The binder covers a patch of helix and loop on a carrier domain-containing protein from Streptosporangiales. Exposed leucines and isoleucines run through this patch, with polar and charged side chains around them.

Target sequence: MTADAGRLERELADMIAGVSGGGISAEEVLAGEHPLSALGLTSLARIHLIDEIEDAYGVDIDLRGELPTFEHVGTLATALASLLEGDAA

Starting sequence of the 89-residue minibinder: SPPPTKEEVLEAMRKVAKVLPPEDAKIVMQLAGMYEIAEEKSEEEAEKIIREALKKLSKDELELAKFYAKHLLPDDFILKIAEEVLAAA

A model of the two together, with the target as the first chain:
Amino acid sequence: MTADAGRLERELADMIAGVSGGGISAEEVLAGEHPLSALGLTSLARIHLIDEIEDAYGVDIDLRGELPTFEHVGTLATALASLLEGDAA
Amino acid sequence: SPPPTKEEVLEAMRKVAKVLPPEDAKIVMQLAGMYEIAEEKSEEEAEKIIREALKKLSKDELELAKFYAKHLLPDDFILKIAEEVLAAA
């Protein structure tokens, strides 16, 4: 893992809590017991999250390849780390 | 590389819609219809039809339409109309 996935998970969990307006806590996200949609992440919050990630990390997210990873912060962090490694190359 | 064909764009949109929640999938398929209109009609005629269709959407639906137009369509024609409608709403 070239990027610190643990750090990315924490950063993403904070972003998710923020876009949810406090309806989902960062602790619930990091616990990983439920998909984000089951925790109440709405469609609008999810597209805001994607835009925020693209802006914060300078990446372009391919919806066809990345949408399934958005249900768990761990898979999202791994996908983001891969994008950051590919962009650096 | 060559730009995608109309049919390649539409197929990609259909594939994405299959993995989206129903609310998002509805918007993606409406955008696909607007894209077909933009490819078949003059720019002036297409803009009028597309603008009227977008005006029927709620603000949340327009946010979704803007997001998916940005990520799924090869140019910004529909995106710019959606931005104008959302700004006026």

All structures and outcomes here are computed, and none has been checked by experiment.

At the start, the binder's fourth helix lies against target Ser43, Leu44, Ile47, Ile50, Asp51, Glu54 and Leu63. Its first helix and the following loop reach target Arg64 and Leu67, and its second helix meets target Ser43. Each mutant of the binder is made from, and compared with, the working design, the best sequence so far.

The first mutant combines Leu20Met and Phe67Leu. Binder Leu20, in the loop, rests on target Leu67, while Phe67, in the fourth helix, lies against target Ile47, Ile50, Asp51 and Leu63. Predicted affinity decreases sharply, and no reliable bound arrangement emerges. Leucine may be too small to cover the surface under the aromatic ring, although the loop mutation could also contribute.

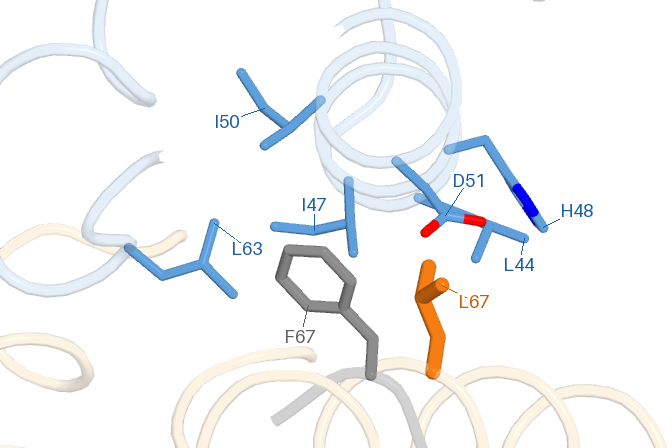
Binder Phe67Leu, with the old side chain in gray, the new one in orange, and target residues including Ile47, Ile50, Asp51 and Leu63 in blue. The close-ups each come from a single predicted structure, whose polar contacts are dashed; some don't hold up in repeat predictions, and the text doesn't count them.

Lys59Ala, Glu63Lys and Phe67Arg all alter the fourth helix. Binder Lys59 has no lasting partner, Glu63 touches target Leu44, and Phe67 covers the target's isoleucines. This mutant is predicted to bind far worse. Its placement is uncertain, but burying arginine's charge on a largely nonpolar surface is a plausible cost.

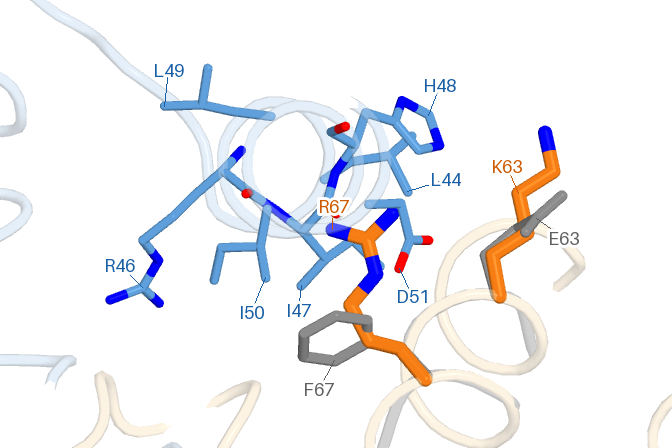
Binder Phe67Arg and Glu63Lys near target Leu44, Ile47, Ile50 and Asp51.

Glu23Arg, in the second helix, is paired with Asp60Ser, in the fourth. The original residues only graze target Ser43 and Leu44, respectively. The pair is strongly disfavored by the calculation, which finds no dependable complex. Such light contacts do not explain so large a loss.

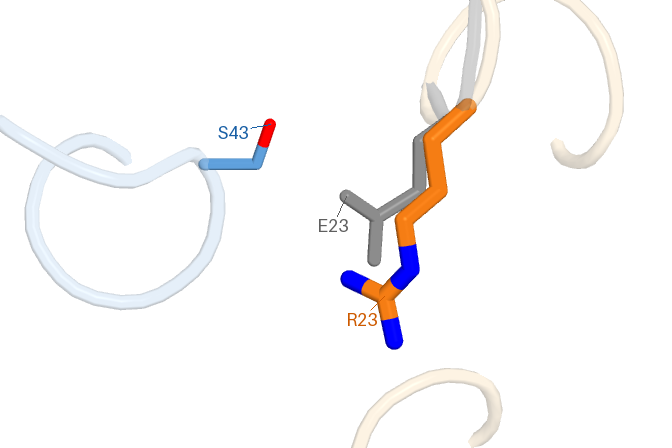
Binder Glu23Arg beside target Ser43.

The next mutant carries Pro21Tyr, Leu64Gln, Lys70Tyr and His71Leu. In the binder's loop, Pro21 brushes target Ser43 and Arg46. Along the fourth helix, Leu64 sits on target Ser43 and Ile47, Lys70 forms a salt bridge with target Glu54, and His71 hydrogen-bonds to that glutamate while touching target Leu63. The combination is computed to be highly unfavorable, leaving the binder without a settled position. Losing a hydrophobic contact and both polar partners of target Glu54 probably matters, but the effects cannot be separated.

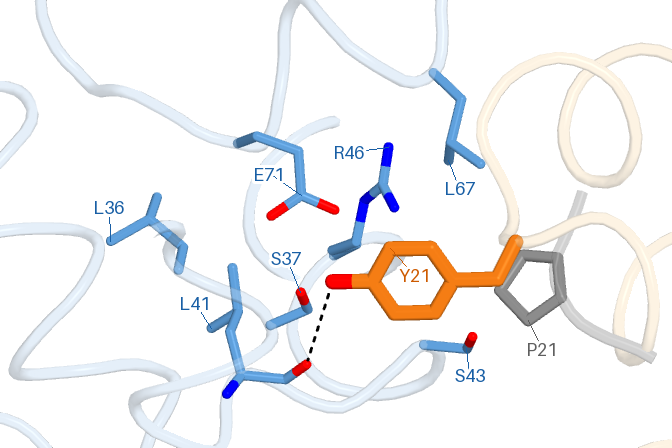
Binder Pro21Tyr with target residues including Ser43, Arg46 and Leu67.

Val16Ile, Leu20Phe, Glu63Pro and Phe67Leu come next. Binder Val16, in the first helix, contacts target Arg64; Leu20 and Glu63 meet target Leu67 and Leu44, and Phe67 covers the patch around target Ile47. Predicted affinity decreases greatly, and no new contacts can be trusted. Proline lacks the backbone hydrogen that helical bonding uses and may distort the fourth helix, while leucine again removes the aromatic ring.

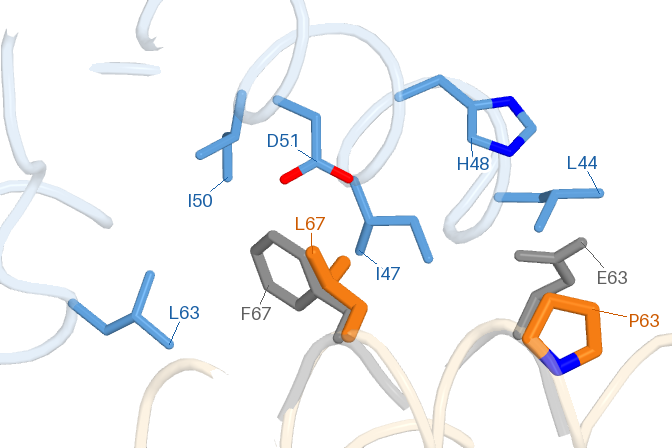
Binder Phe67Leu and Glu63Pro near target Leu44, Ile47, Ile50 and Leu63.

Another mutant joins Lys15Gln, Val19Arg, Leu20Gln and Phe67Trp. In the binder's first helix, Lys15 makes no persistent contact and Val19 skims target Leu67. Binder Leu20 rests on that same leucine, and Phe67 occupies the central patch. This mutant is predicted to bind better and becomes the working design.

Binder Trp67 keeps the phenylalanine's contacts and adds a hydrogen bond to target Asp51, something an indole can offer and a phenyl ring cannot. Gln20 hydrogen-bonds to target Arg46 and the backbone of target Leu63. Arg19 forms a salt bridge with target Glu66 and lies along target Arg64 and Thr69, and Gln15 also meets that arginine. Nearby contacts shift: binder Glu23 gains a hydrogen bond to target Ser43, while His71 loses its bond to target Glu54. The added polar pairing probably underlies the gain, though no single mutation can claim it.

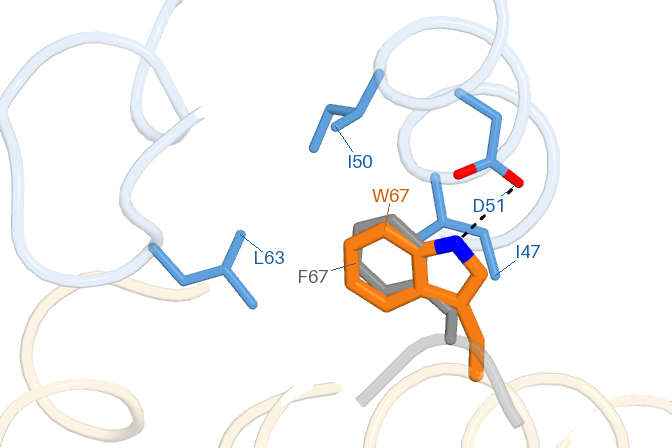
Binder Phe67Trp with target Ile47, Ile50, Asp51 and Leu63.

Arg19Glu and Asp60Glu change the binder arginine that meets target Arg64, Glu66 and Thr69, and the aspartate that now rests on target Leu44. The result is computed to be unfavorable. Binder Glu60 retains its contact, but Glu19 finds no stable partner. The likely cause is the charge reversal, which removes the salt bridge and may repel target Glu66.

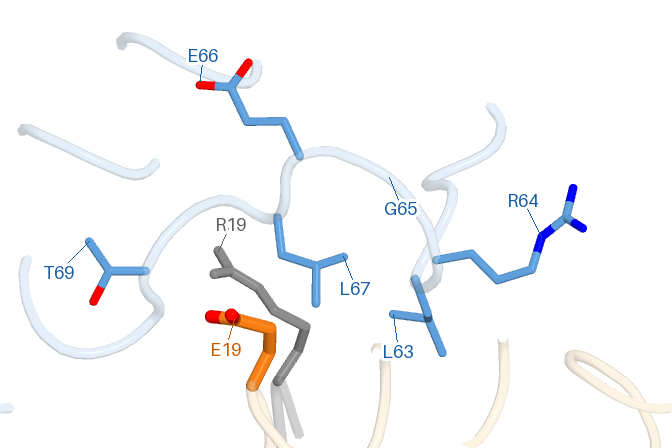
Binder Arg19Glu near target Arg64, Glu66 and Thr69.

Ala12Gly, Arg51Lys and His71Lys fall in the first, third and fourth helices. Binder Ala12 lightly touches target Arg64, Arg51 has no regular contact, and His71 leans on target Leu63. Predicted affinity increases, and all three mutations are carried forward. Lys71 keeps the leucine contact and forms a salt bridge with target Glu54, although binder Arg19 slips off target Arg64 and Thr69. Since Gly12 and Lys51 gain no contacts, Lys71, with its nonpolar stem and charged tip, is the likeliest contributor.

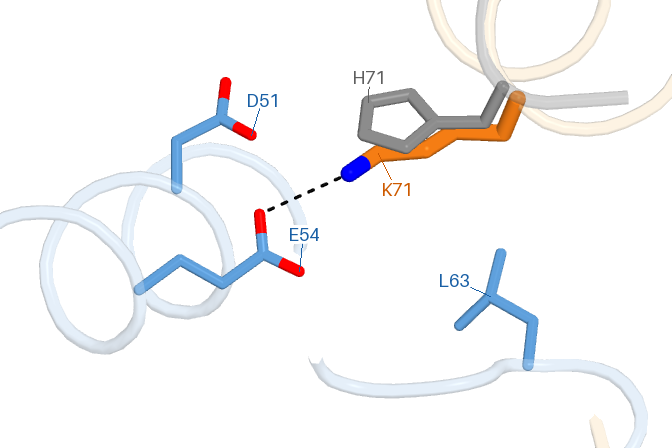
Binder His71Lys with target Asp51, Glu54 and Leu63.

In the Val16Phe and Pro21Ser mutant, the residues replaced are a valine against target Leu63 and Arg64 and a proline now against target Arg46. It is predicted to bind much worse. Phe16 retains only the leucine contact, and Ser21 merely brushes target Ser43. Binder Gln20 also loses its hydrogen bond to target Arg46, and Tyr68 leaves target Ile47. A bulky ring, a more flexible loop, or both may unsettle this region.

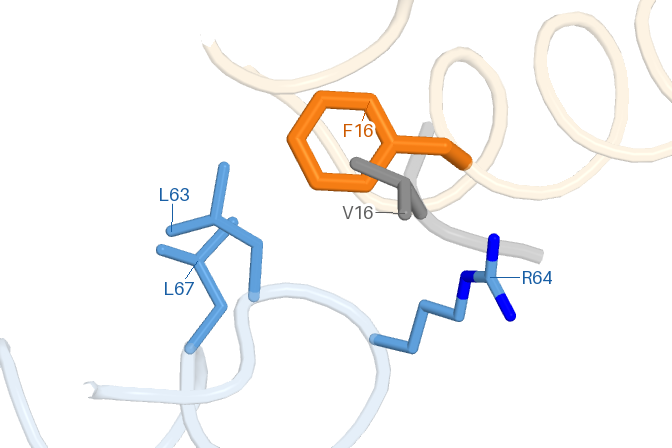
Binder Val16Phe beside target Leu63, Arg64 and Leu67.

Asp24Glu, Leu64Glu, Tyr68Arg and Lys71Pro are made together. Binder Asp24, in the second helix, hydrogen-bonds to target Ser43 and pairs with target Arg46. Leu64 contacts target Ser43, Leu44 and Ile47; Tyr68 spans target Ile47 and Leu63; and Lys71 meets target Glu54 and Leu63. The set is heavily disfavored by the calculation, with no credible docking. Charges on the nonpolar face and a proline in the helix could each be responsible.

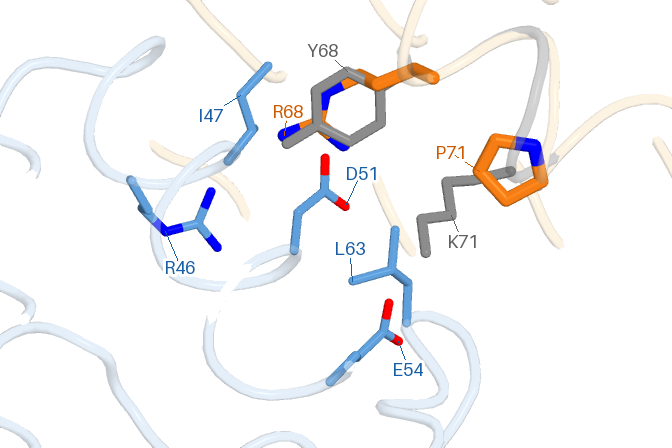
Binder Lys71Pro and Tyr68Arg near target Ile47, Asp51, Glu54 and Leu63.

Leu64Arg and Leu72Val replace two leucines of the fourth helix. The first nestles against target Ser43, Leu44 and Ile47, whereas the second hardly reaches target Leu63. Predicted affinity decreases steeply, and the binding geometry becomes uncertain. Binder Arg64 is the stronger suspect, because it puts a long, charged side chain where a compact hydrocarbon fits.

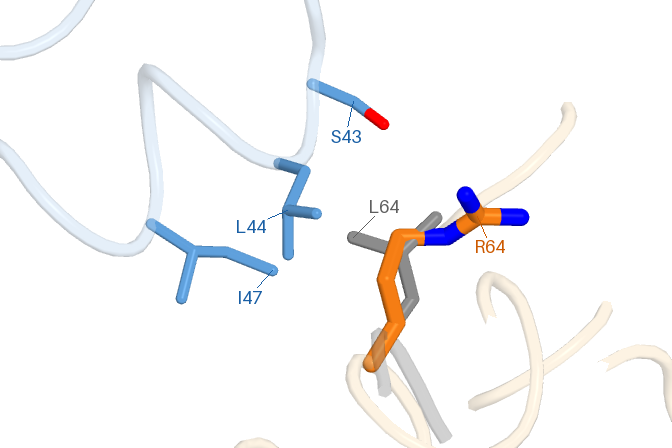
Binder Leu64Arg with target Ser43, Leu44 and Ile47.

Asp60Ser, Leu64Gln and Lys71Gln place neutral polar groups along the same helix. Binder Asp60 and Leu64 share target Leu44, and Lys71 pairs with target Glu54. The mutant is computed to be very unfavorable and cannot be placed reliably. Poorer hydrophobic packing and the loss of lysine's charge are reasonable explanations.

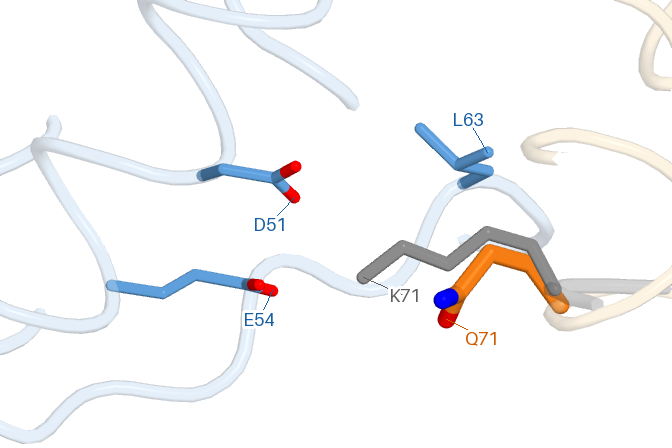
Binder Lys71Gln beside target Asp51, Glu54 and Leu63.

Val16Asn accompanies Trp67Phe. The valine touches target Leu63 and Arg64, and the tryptophan covers the central patch while bonding to target Asp51. This pair is predicted to bind far worse. Binder Phe67 preserves the packing but lacks the hydrogen bond, and Asn16 trades its packing for a bond to the backbone of target Leu63. Binder Lys71 gains links to target Asp60 and the backbone of target Ile61, while binder Leu64 and Tyr68 lose target Leu44 and Ile47, respectively. The fourth helix appears to shift, and the new polar contacts do not seem to compensate.

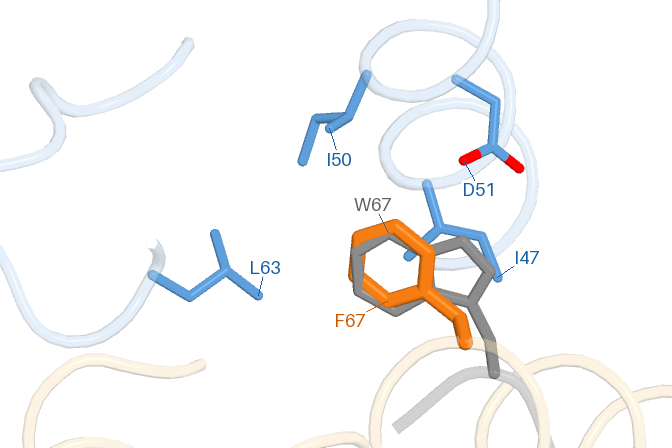
Binder Trp67Phe with target Ile47, Ile50, Asp51 and Leu63.

Glu63Val and Leu72Thr alter two marginal contacts of the fourth helix. Binder Glu63 skims target Leu44 and Ile47, and Leu72 skims target Leu63. The mutant is favored by the calculation and becomes the working design. Val63 settles against target Leu44, Thr72 has no consistent partner, and binder Arg19 regains target Arg64 and Thr69. Valine plausibly suits the exposed leucine better than a carboxylate does, though its effect is not isolated.

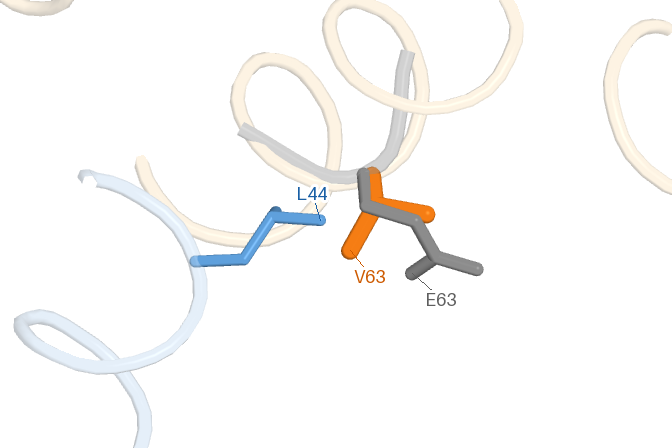
Binder Glu63Val beside target Leu44.

Asp60Asn and Leu64Trp change neighbors of that valine. Both original residues touch target Leu44, and the leucine also meets target Ser43 and Ile47. Predicted affinity decreases markedly, with no well-defined complex. Tryptophan may be too large for this site, suggesting that hydrophobicity alone is insufficient, but the lost charge at binder position 60 could matter too.

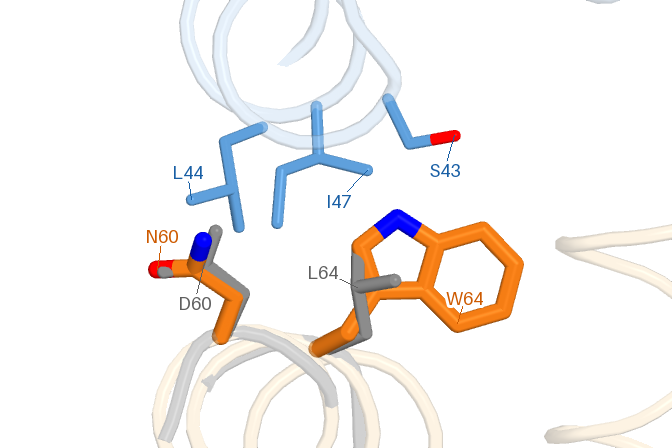
Binder Leu64Trp and Asp60Asn with target Ser43, Leu44 and Ile47.

Arg19Ser, Gln20Leu, Trp67Arg and Leu73Phe form the next mutant. Binder Arg19 pairs with target Glu66, Gln20 bonds to target Arg46 and Leu63, and Trp67 covers the central patch; Leu73, in a loop, has no sustained contact. The combination is computed to be strongly unfavorable, and its orientation on the target is unresolved. It probably suffers from losing the polar links and the aromatic packing at once.

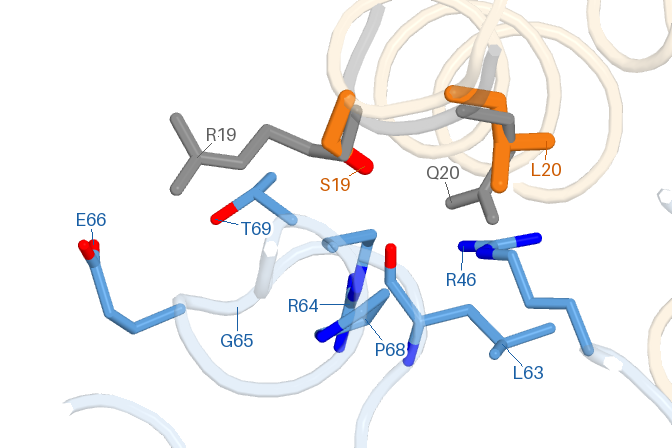
Binder Arg19Ser and Gln20Leu near target Arg46, Leu63, Arg64, Glu66 and Thr69.

The best design overall is the one completed by Glu63Val and Leu72Thr, which also carries Ala12Gly, Lys15Gln, Val19Arg, Leu20Gln, Arg51Lys, Phe67Trp and His71Lys. It is predicted to bind far better than the starting design, and its interface is modelled with confidence.

Final sequence: SPPPTKEEVLEGMRQVAKRQPPEDAKIVMQLAGMYEIAEEKSEEEAEKIIKEALKKLSKDELVLAKWYAKKTLPDDFILKIAEEVLAAA

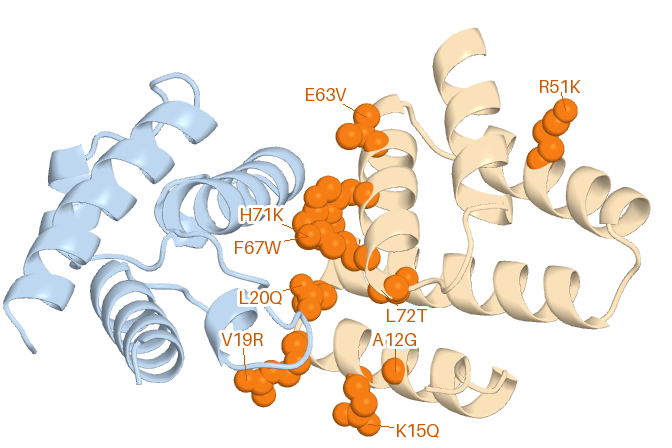
The final complex, with the target in pale blue, the binder in pale orange, and side chains that differ from the start as orange spheres.

Against this target, the predictions favor a binder helix with a closely fitted hydrophobic face. Binder Trp67 covers target Ile47, Ile50 and Leu63 while hydrogen-bonding to target Asp51. Beside it, Tyr68 adds aromatic packing and a hydrogen bond to target Arg46. Modest aliphatic side chains suit binder positions 63 and 64, near target Leu44, and position 16, against the target's loop.

Around this core, the predictions favor complementary polar groups. Binder Arg19 pairs with target Glu66, and Lys71 with target Asp51 and Glu54. Binder Gln20 and Asp24 engage target Arg46, while Glu23 and Asp24 bond to target Ser43.

Because every mutant carries several mutations, preferences at single positions remain inferences. With that caution, the predictions argue against polar, charged or oversized replacements for binder Leu64, leucine or arginine at position 67, and proline within the fourth helix. They also favor leaving binder Val16 and Asp60 in place and keeping positive charges at positions 19 and 71, opposite the target's acidic side chains.